# A nanobody against a Streptomyces HEAT repeat protein

An aspartate sits on a helix of this HEAT repeat-containing protein from Streptomyces, a negative charge flanked in sequence by a leucine and a phenylalanine. The site around it mixes alanines and prolines with several arginines, and our binder, a 122-residue nanobody, has to suit them all.

Target sequence: MRRAVLDPDARIRYHARATLYARGHTDLAPRVYRDALAPASVPDATAIGALGGLADPGGACDVPRILDFTAHPKARVRAEAWRALSILDPRELGRRADRLAADPSDKVRRHLPGPRAD

Starting nanobody: QVQLVESGGGLVQAGGSLRLSCAASGLTSSDNIMGWFRQAPGKEREFVAAITYRGLRFYADSVKGRFTISRDNSKNTQYLQMNSLKPEDTAVYYCAAAETPPALTEEYFEYWGQGTQVTVSS

Structure prediction before any mutation:
């Protein structure tokens, strides 16, 4: 159950969270995501799953940790971090739009809000 | 005013270990990233490892499991422990620092040390 909430596939994560919520564990998933992101070194698949999942139940307190992952070497992890930021703190994403536009990956840059900056 | 000073390079046999240090002065932001790049003769400078102010660590695939980056924020110093060294690790190693960048590539790091030579002999 805990592994399924961290799955890099969003549909698997969604169903796992729904199962937890049906059993009355409404705050367990945010703790699992935060704990998965806390270590000094996080496996790529775990980071993808935890960042992707945290966007739904997370809050402003998660923003500093998400920002660290926007520097990740793997584009898929950076994309998940920027997506989570766009949901949890769009103003902070807006302050960093120039950095997002400079990312070498098209998959990451698509999280840029509105018209593209020059 | 920001200065980065590397130490700990040298000559070592394959399979051996070295520890690099980089002391920073003048870094005023607590939201910075420090790291290491390396450049072998005839090659482009490549990312090795980085560590955020909050301690999140990143590694190039070629060094995962062999190199460990750490930092001591009270001393504004980062360390690179290099174990199981191979001749392919021979390069000039550069300490680098920046405000947290969108990607870990050379163009996003604005402060650089002079470099320290690491030579791994067979």
């Amino acid at each position: 159950m805990r592994r399924a909430v961290l799955d890099p596939d969003a549909r698997i994560r969604y169903h796992a969270r729904a199962t937890l919520y049906a059993r009355g564990h409404t705050d367990l998933a945010p703790r699992v995501y935060r704990d998965a992101l806390a270590p000094a070194s996080v496996p790529d698949a775990t980071a993808i799953g935890a960042l992707g999942g945290l966007a739904d139940p997370g809050g402003a307190c998660d923003v500093p940790r998400i920002l660290d992952f926007t520097a990740h070497p793997k584009a898929r992890v950076r994309a998940e971090a920027w997506r989570a930021l766009s949901i949890l703190d769009p103003r902070e994403l807006g302050r960093r739009a120039d950095r997002l536009a400079a990312d070498p990956s098209d998959k990451v840059r698509r999280h840029l809000p509105g018209p593209r900056a020059d | 005013q920001v200065q980065l000073v590397e130490s700990g390079g040298g000559l070592v046999q394959a399979g051996g270990s070295l520890r690099l240090s980089c002391a920073a002065s003048g870094l005023t932001s607590s939201d910075n990233i420090m790291g290491w790049f390396r450049q072998a003769p005839g090659k482009e400078r490549e990312f090795v490892a980085a560590i955020t102010y909050r301690g999140l660590r990143f590694y190039a695939d070629s060094v995962k499991g062999r190199f460990t980056i750490s930092r001591d924020n009270s001393k504004n110093t980062q360390y690179l422990q290099m174990n199981s060294l191979k001749p392919e690790d021979t390069a000039v190693y550069y300490c680098a620092a920046a405000e947290t960048p969108p990607a870990l590539t050379e163009e996003y790091f604005e402060y650089w040390g002079q470099g320290t030579q690491v030579t791994v002999s067979s």

All structures and binding effects here are computed predictions, not laboratory measurements. Numbering runs sequentially along each chain, with no antibody scheme.

That aspartate is the target's D68, and the binder's CDR2 loop lies against it. CDR1 meets target R96, while CDR3 reaches target R99 and its surroundings. Each variant is built on and compared with the reference, the best design so far.

## CDR3 beside target R99

The P102S variant probably binds more strongly, according to the prediction, and becomes the reference. Serine rests against target R99 as proline does, but the surroundings shift. Binder T52 gains a hydrogen bond to target D68, binder P101 meets target L67, and binder T100 trades its hydrogen bond to target R99 for one to R96. Removing the rigid proline may let the loop settle.

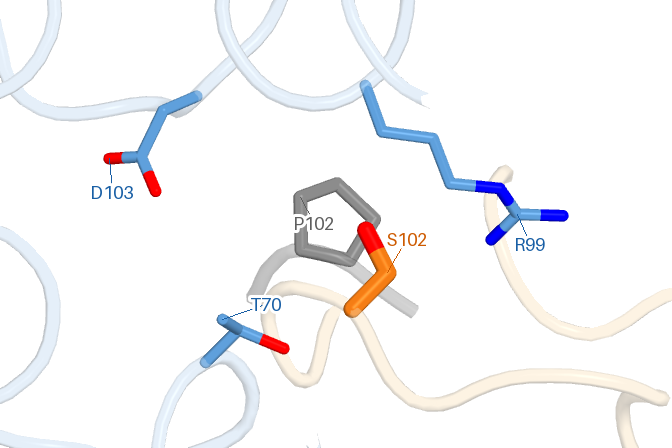
P102S near target T70, R99 and D103, with the old side chain gray, the new one orange and target residues blue. These views use one predicted model apiece and draw its polar contacts as dashes; the description keeps to bonds found in a majority of the models.

## CDR2 along the D68 helix

With R54V, binding is expected to fall far below the reference. Binder R54 forms a salt bridge with target D68 and a hydrogen bond to the backbone of target P64. A valine side chain can do neither, which may be why the variant has no reliable placement.

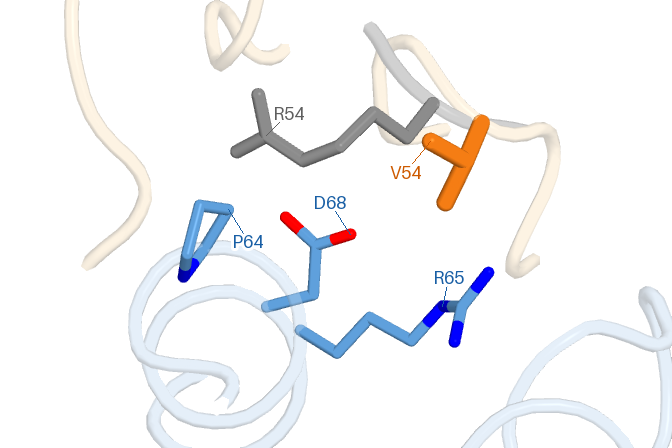
R54V beside target P64, R65 and D68.

Together, L56F and P101L leave the predicted hold much looser. In the reference, binder L56 lies against target R65, D68 and F69, and binder P101 against target L67 and D68. No convincing complex emerges, and this pair alone cannot tell us which swap is responsible.

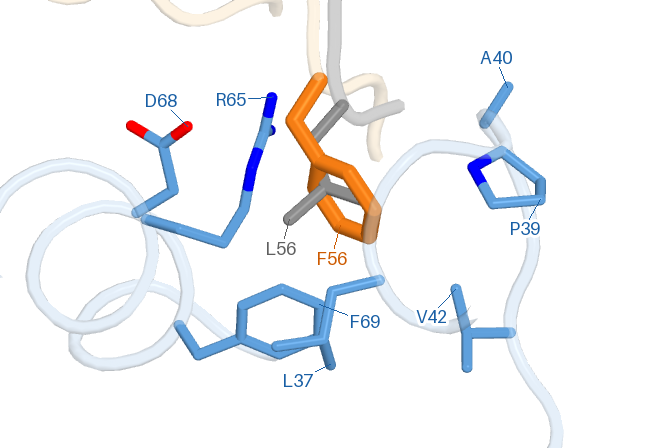
L56F among target A40, V42, R65, D68 and F69.

With L56V and S102I, the modelled binder holds the target less firmly. Valine still touches target R65, D68 and F69, and isoleucine still touches target R99, so the contacts do not explain the decline.

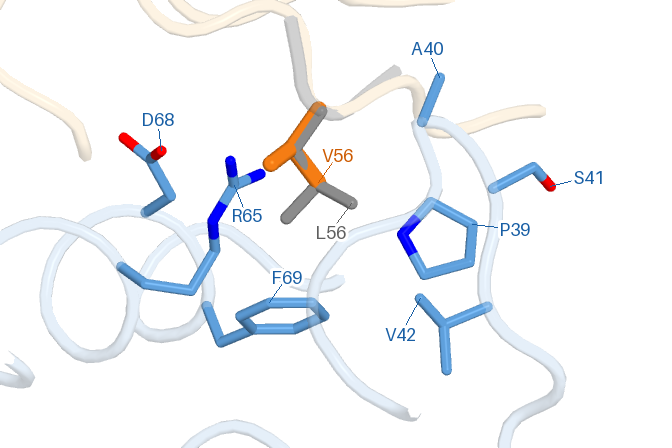
L56V near target R65, D68 and F69.

L56F alone places far below the reference in predicted binding. The ring keeps target D68 and F69 but leaves R65 for the target's A40 to V42 loop. Binder R54 loses its hydrogen bond to target P64, and contacts around target R99 rearrange. Despite new bonds there, the bulkier side chain seems to disturb the overall fit.

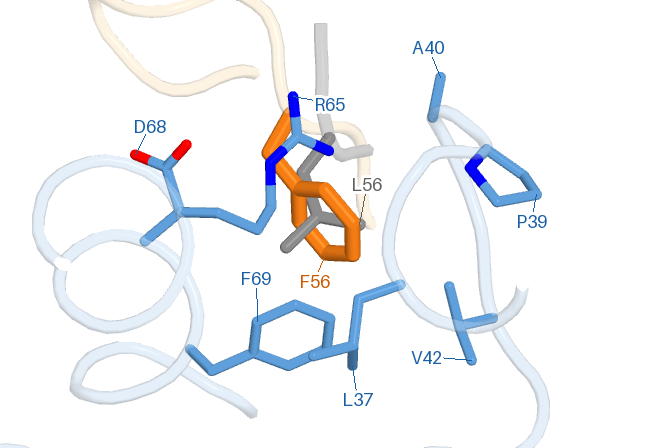
L56F with target A40, V42, R65, D68 and F69.

## CDR3 across the helices

E110D is predicted to bind about on par with the reference and is not kept. The shorter acid preserves the salt bridge to target R99. A new backbone hydrogen bond from binder P101 to target T70 brings no evident benefit.

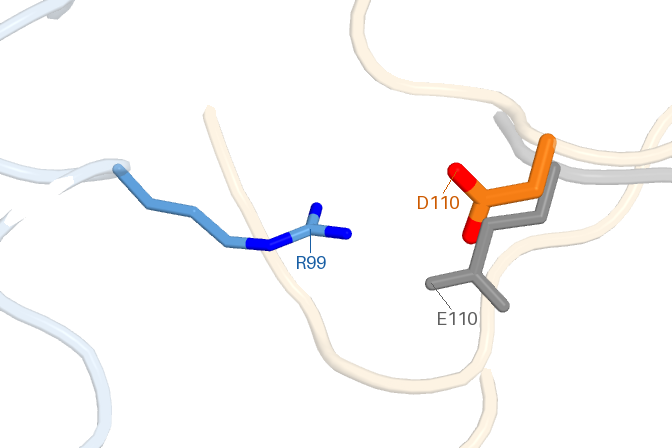
E110D beside target R99.

The variant with P101I and Y108F is predicted to bind more strongly, and both swaps carry forward. Isoleucine keeps proline's contacts with target L67 and D68 and adds A71. Phenylalanine stays against target A102 but gives up tyrosine's hydrogen bond to its backbone, and binder T100 loses its bond to target R96. Better nonpolar packing may outweigh these losses, though neither swap can take sole credit.

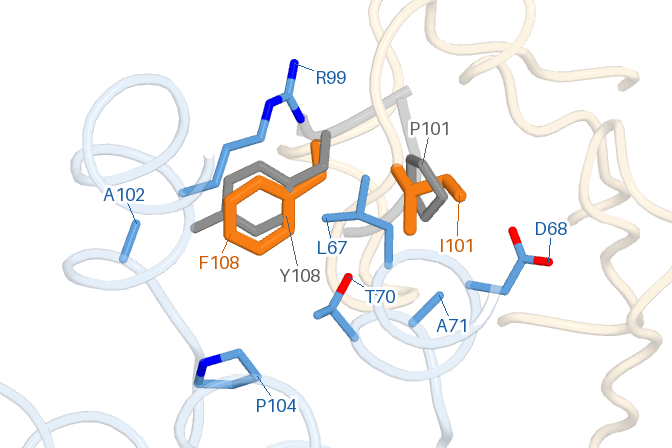
P101I and Y108F with target L67, D68, A71 and A102.

## The target's loops and R96

With R57I and F58L, binding is expected to stay about level, so the reference stands. Binder position 57 hydrogen-bonds to target A40 backbone to backbone, which isoleucine does too. Leucine covers the same target A71, H72 and P73 as phenylalanine, suggesting that this patch does not require an aromatic ring.

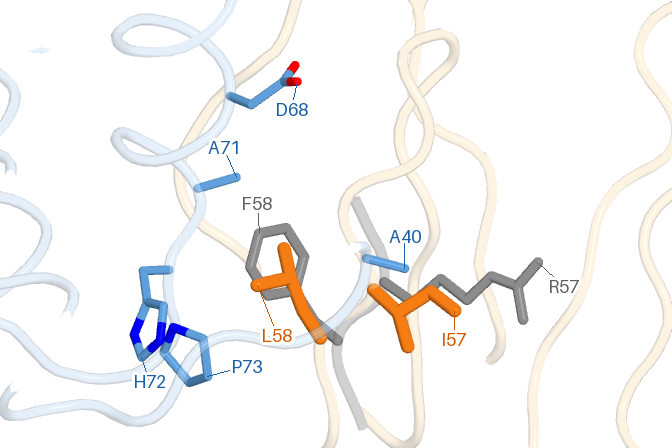
F58L and R57I near target A40, A71, H72 and P73.

D31L with I101V leaves the computed grip far looser. Leucine loses the salt bridge to target R96 and finds no lasting partner. Valine exchanges isoleucine's packing for a backbone hydrogen bond to target R99, while binder S102 loses its own bond to that arginine. Either swap could be costly.

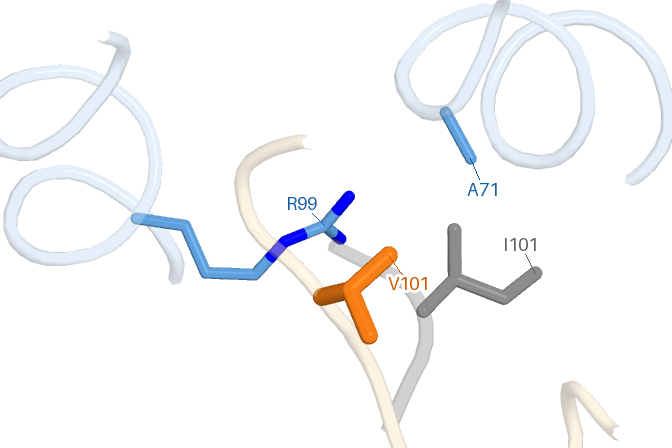
I101V near target A71 and R99, with the old binder laid onto the new pose.

## Around target D68 and R99

With R54Y, the binder is predicted to hold much less firmly, and no dependable bound arrangement appears. Tyrosine is large and can donate a hydrogen bond, but it lacks the positive charge that pairs arginine with target D68.

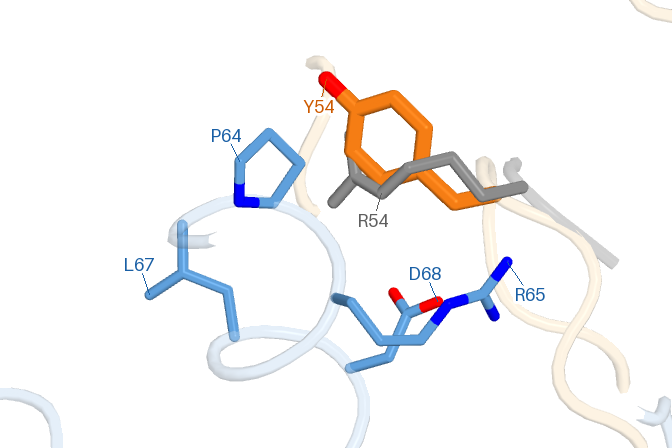
R54Y beside target P64, R65, L67 and D68.

Predicted binding puts I101D far below the reference. Isoleucine lies against target L67, D68 and A71, whereas the aspartate variant cannot be placed with confidence. A negative charge is plausibly unwelcome on a partly nonpolar patch beside another acid.

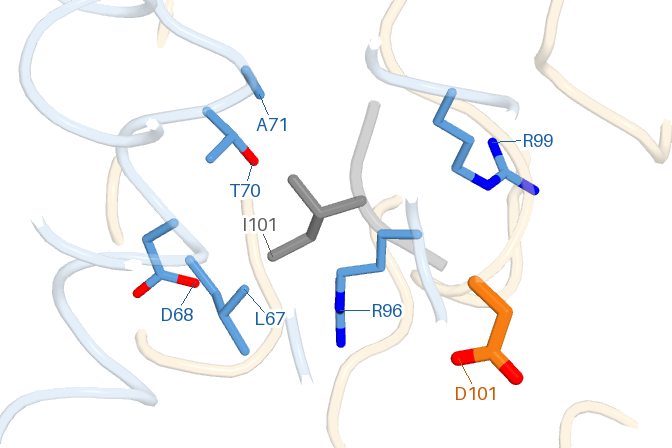
I101D near target L67, D68 and A71, with the variant laid onto the earlier design's pose.

The T52N and S102G variant is expected to show much weaker binding. Asparagine keeps threonine's hydrogen bond to target D68 but not its packing, and glycine loses serine's bond to target R99, only grazing the surface. Binder R54 also stops packing against target P64 and D68. New contacts, including a salt bridge from binder K64 to target D44, suggest a shifted binder, with its D61 now unfavorably near that same acid.

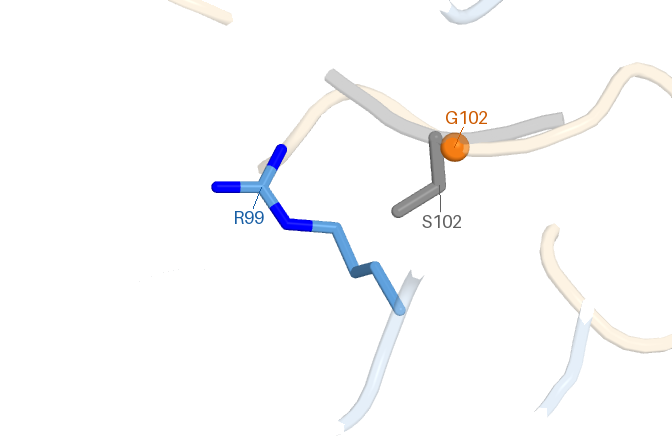
S102G beside target R99.

R54E probably binds far less strongly, as modelled, and yields no trustworthy pose. It puts an acid in place of target D68's salt-bridge partner, likely turning attraction into repulsion.

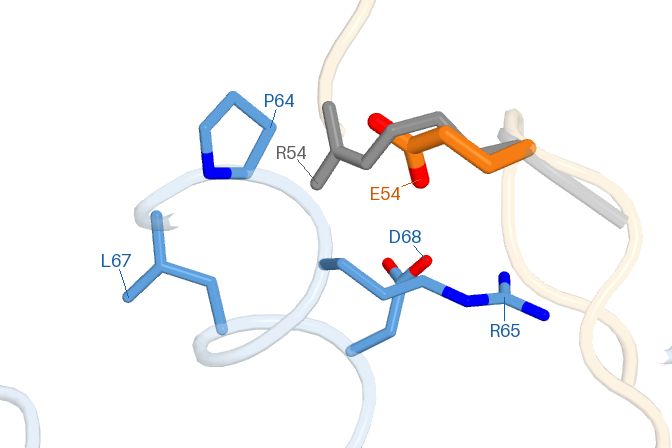
R54E near target P64, R65 and D68, with the variant laid onto the earlier design's pose.

Once R54G and S102N are introduced, binding is expected to drop sharply. Glycine makes a backbone hydrogen bond to target R65 but loses arginine's contacts with target P64 and D68. Asparagine touches target R99 without serine's hydrogen bond. Earlier single swaps make the missing arginine the likelier cause.

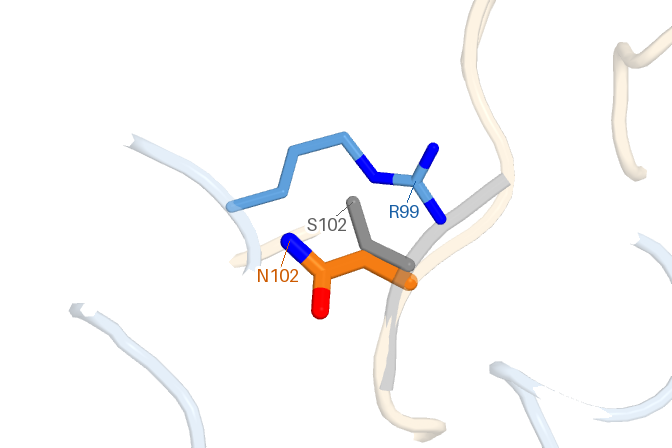
S102N beside target R99.

R54L and L104Y leave the predicted hold much looser, with no credible complex. Leucine cannot form the salt bridge to target D68. That loss may be enough by itself, so we learn little about tyrosine at binder position 104, where leucine contacts target A71 and P73.

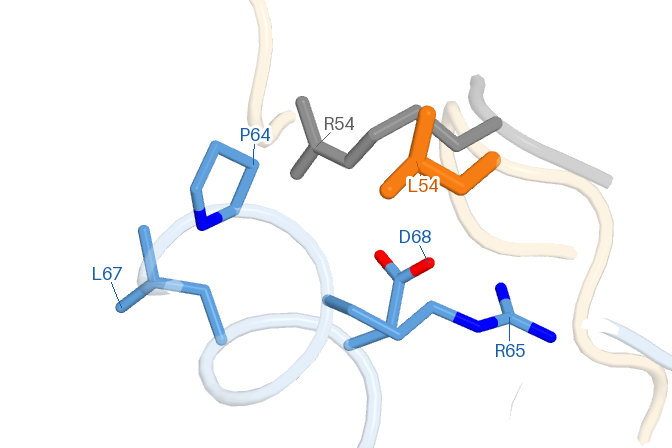
R54L beside target P64, R65, L67 and D68.

## CDR3 and the edges of the site

With I101V and E107N, the modelled binder holds about as firmly, and the reference is unchanged. Valine keeps target D68 and A71 but loses L67, while binder position 107 has no stable contact either way. Since valine is tolerated here, D31L is the likelier cause of the earlier drop with I101V.

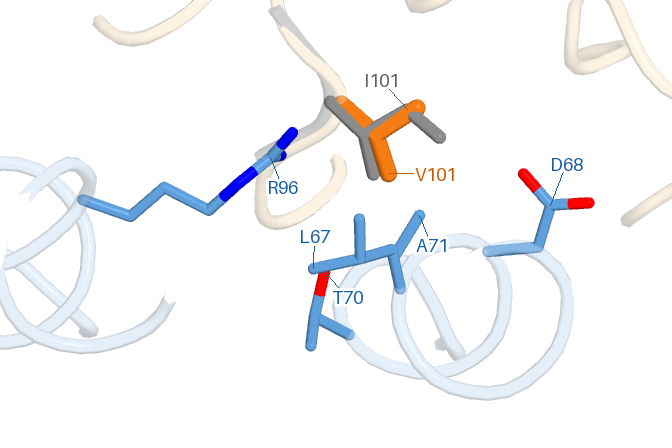
I101V near target L67, D68 and A71.

R57T with A103L places above the reference in predicted binding, and both are kept. Threonine retains the backbone pairing with target A40 and adds a side-chain hydrogen bond to that backbone. Where alanine only brushes the surface, leucine settles against target R78 and D103. Either gain, or both, may offset the binder's losses: I101 leaves target L67, L104 leaves target P73, and S102 drops its hydrogen bond to target R99.

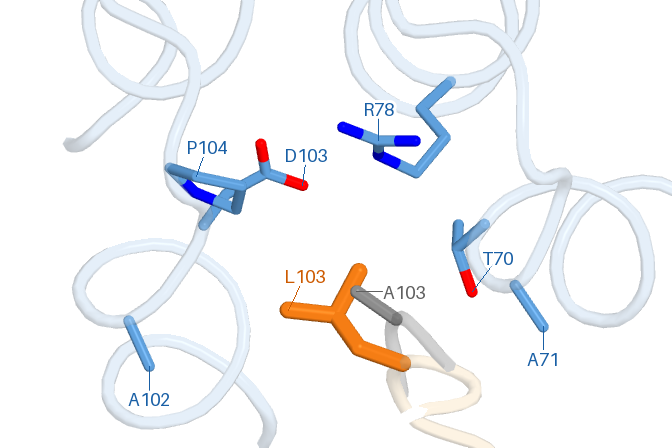
A103L among target A71, R78, D103 and P104.

## What this target wants

The best design overall carries R57T, P101I, P102S, A103L and Y108F. It is predicted to bind far better than the start, with a confidently modelled interface.

Final nanobody: QVQLVESGGGLVQAGGSLRLSCAASGLTSSDNIMGWFRQAPGKEREFVAAITYRGLTFYADSVKGRFTISRDNSKNTQYLQMNSLKPEDTAVYYCAAAETISLLTEEFFEYWGQGTQVTVSS

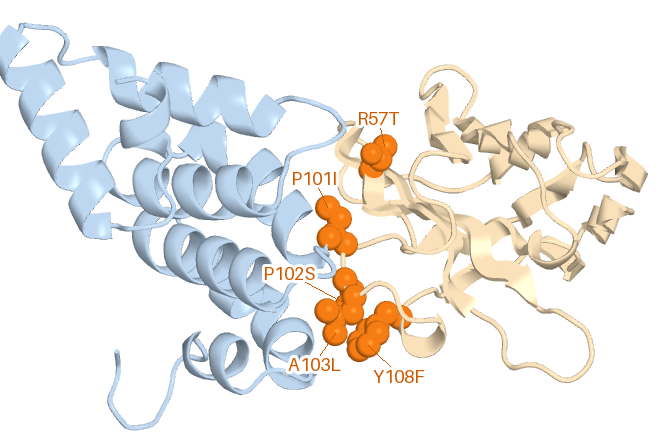
The final complex, with the target pale blue, the binder pale orange and side chains that differ from the start as orange spheres.

Above all, the predictions favor arginine at binder position 54, facing target D68. Every variant replacing it fares far worse. Beside it, they favor keeping binder T52 and L56, and avoiding phenylalanine at 56. Acids suit the target's arginines: binder D31 appears important opposite target R96, although the evidence comes from paired swaps, and either acid serves at binder position 110.

In CDR3, the predictions favor a branched nonpolar residue at 101, serine at 102, leucine at 103 and phenylalanine at 108, with only serine's benefit shown in isolation. At the edge of CDR2, position 57 keeps its backbone bond with every side chain tried, threonine adds a second bond, and 58 appears to accept phenylalanine or leucine. Near target D68, the predictions strongly disfavor a negative charge at binder position 54 or 101.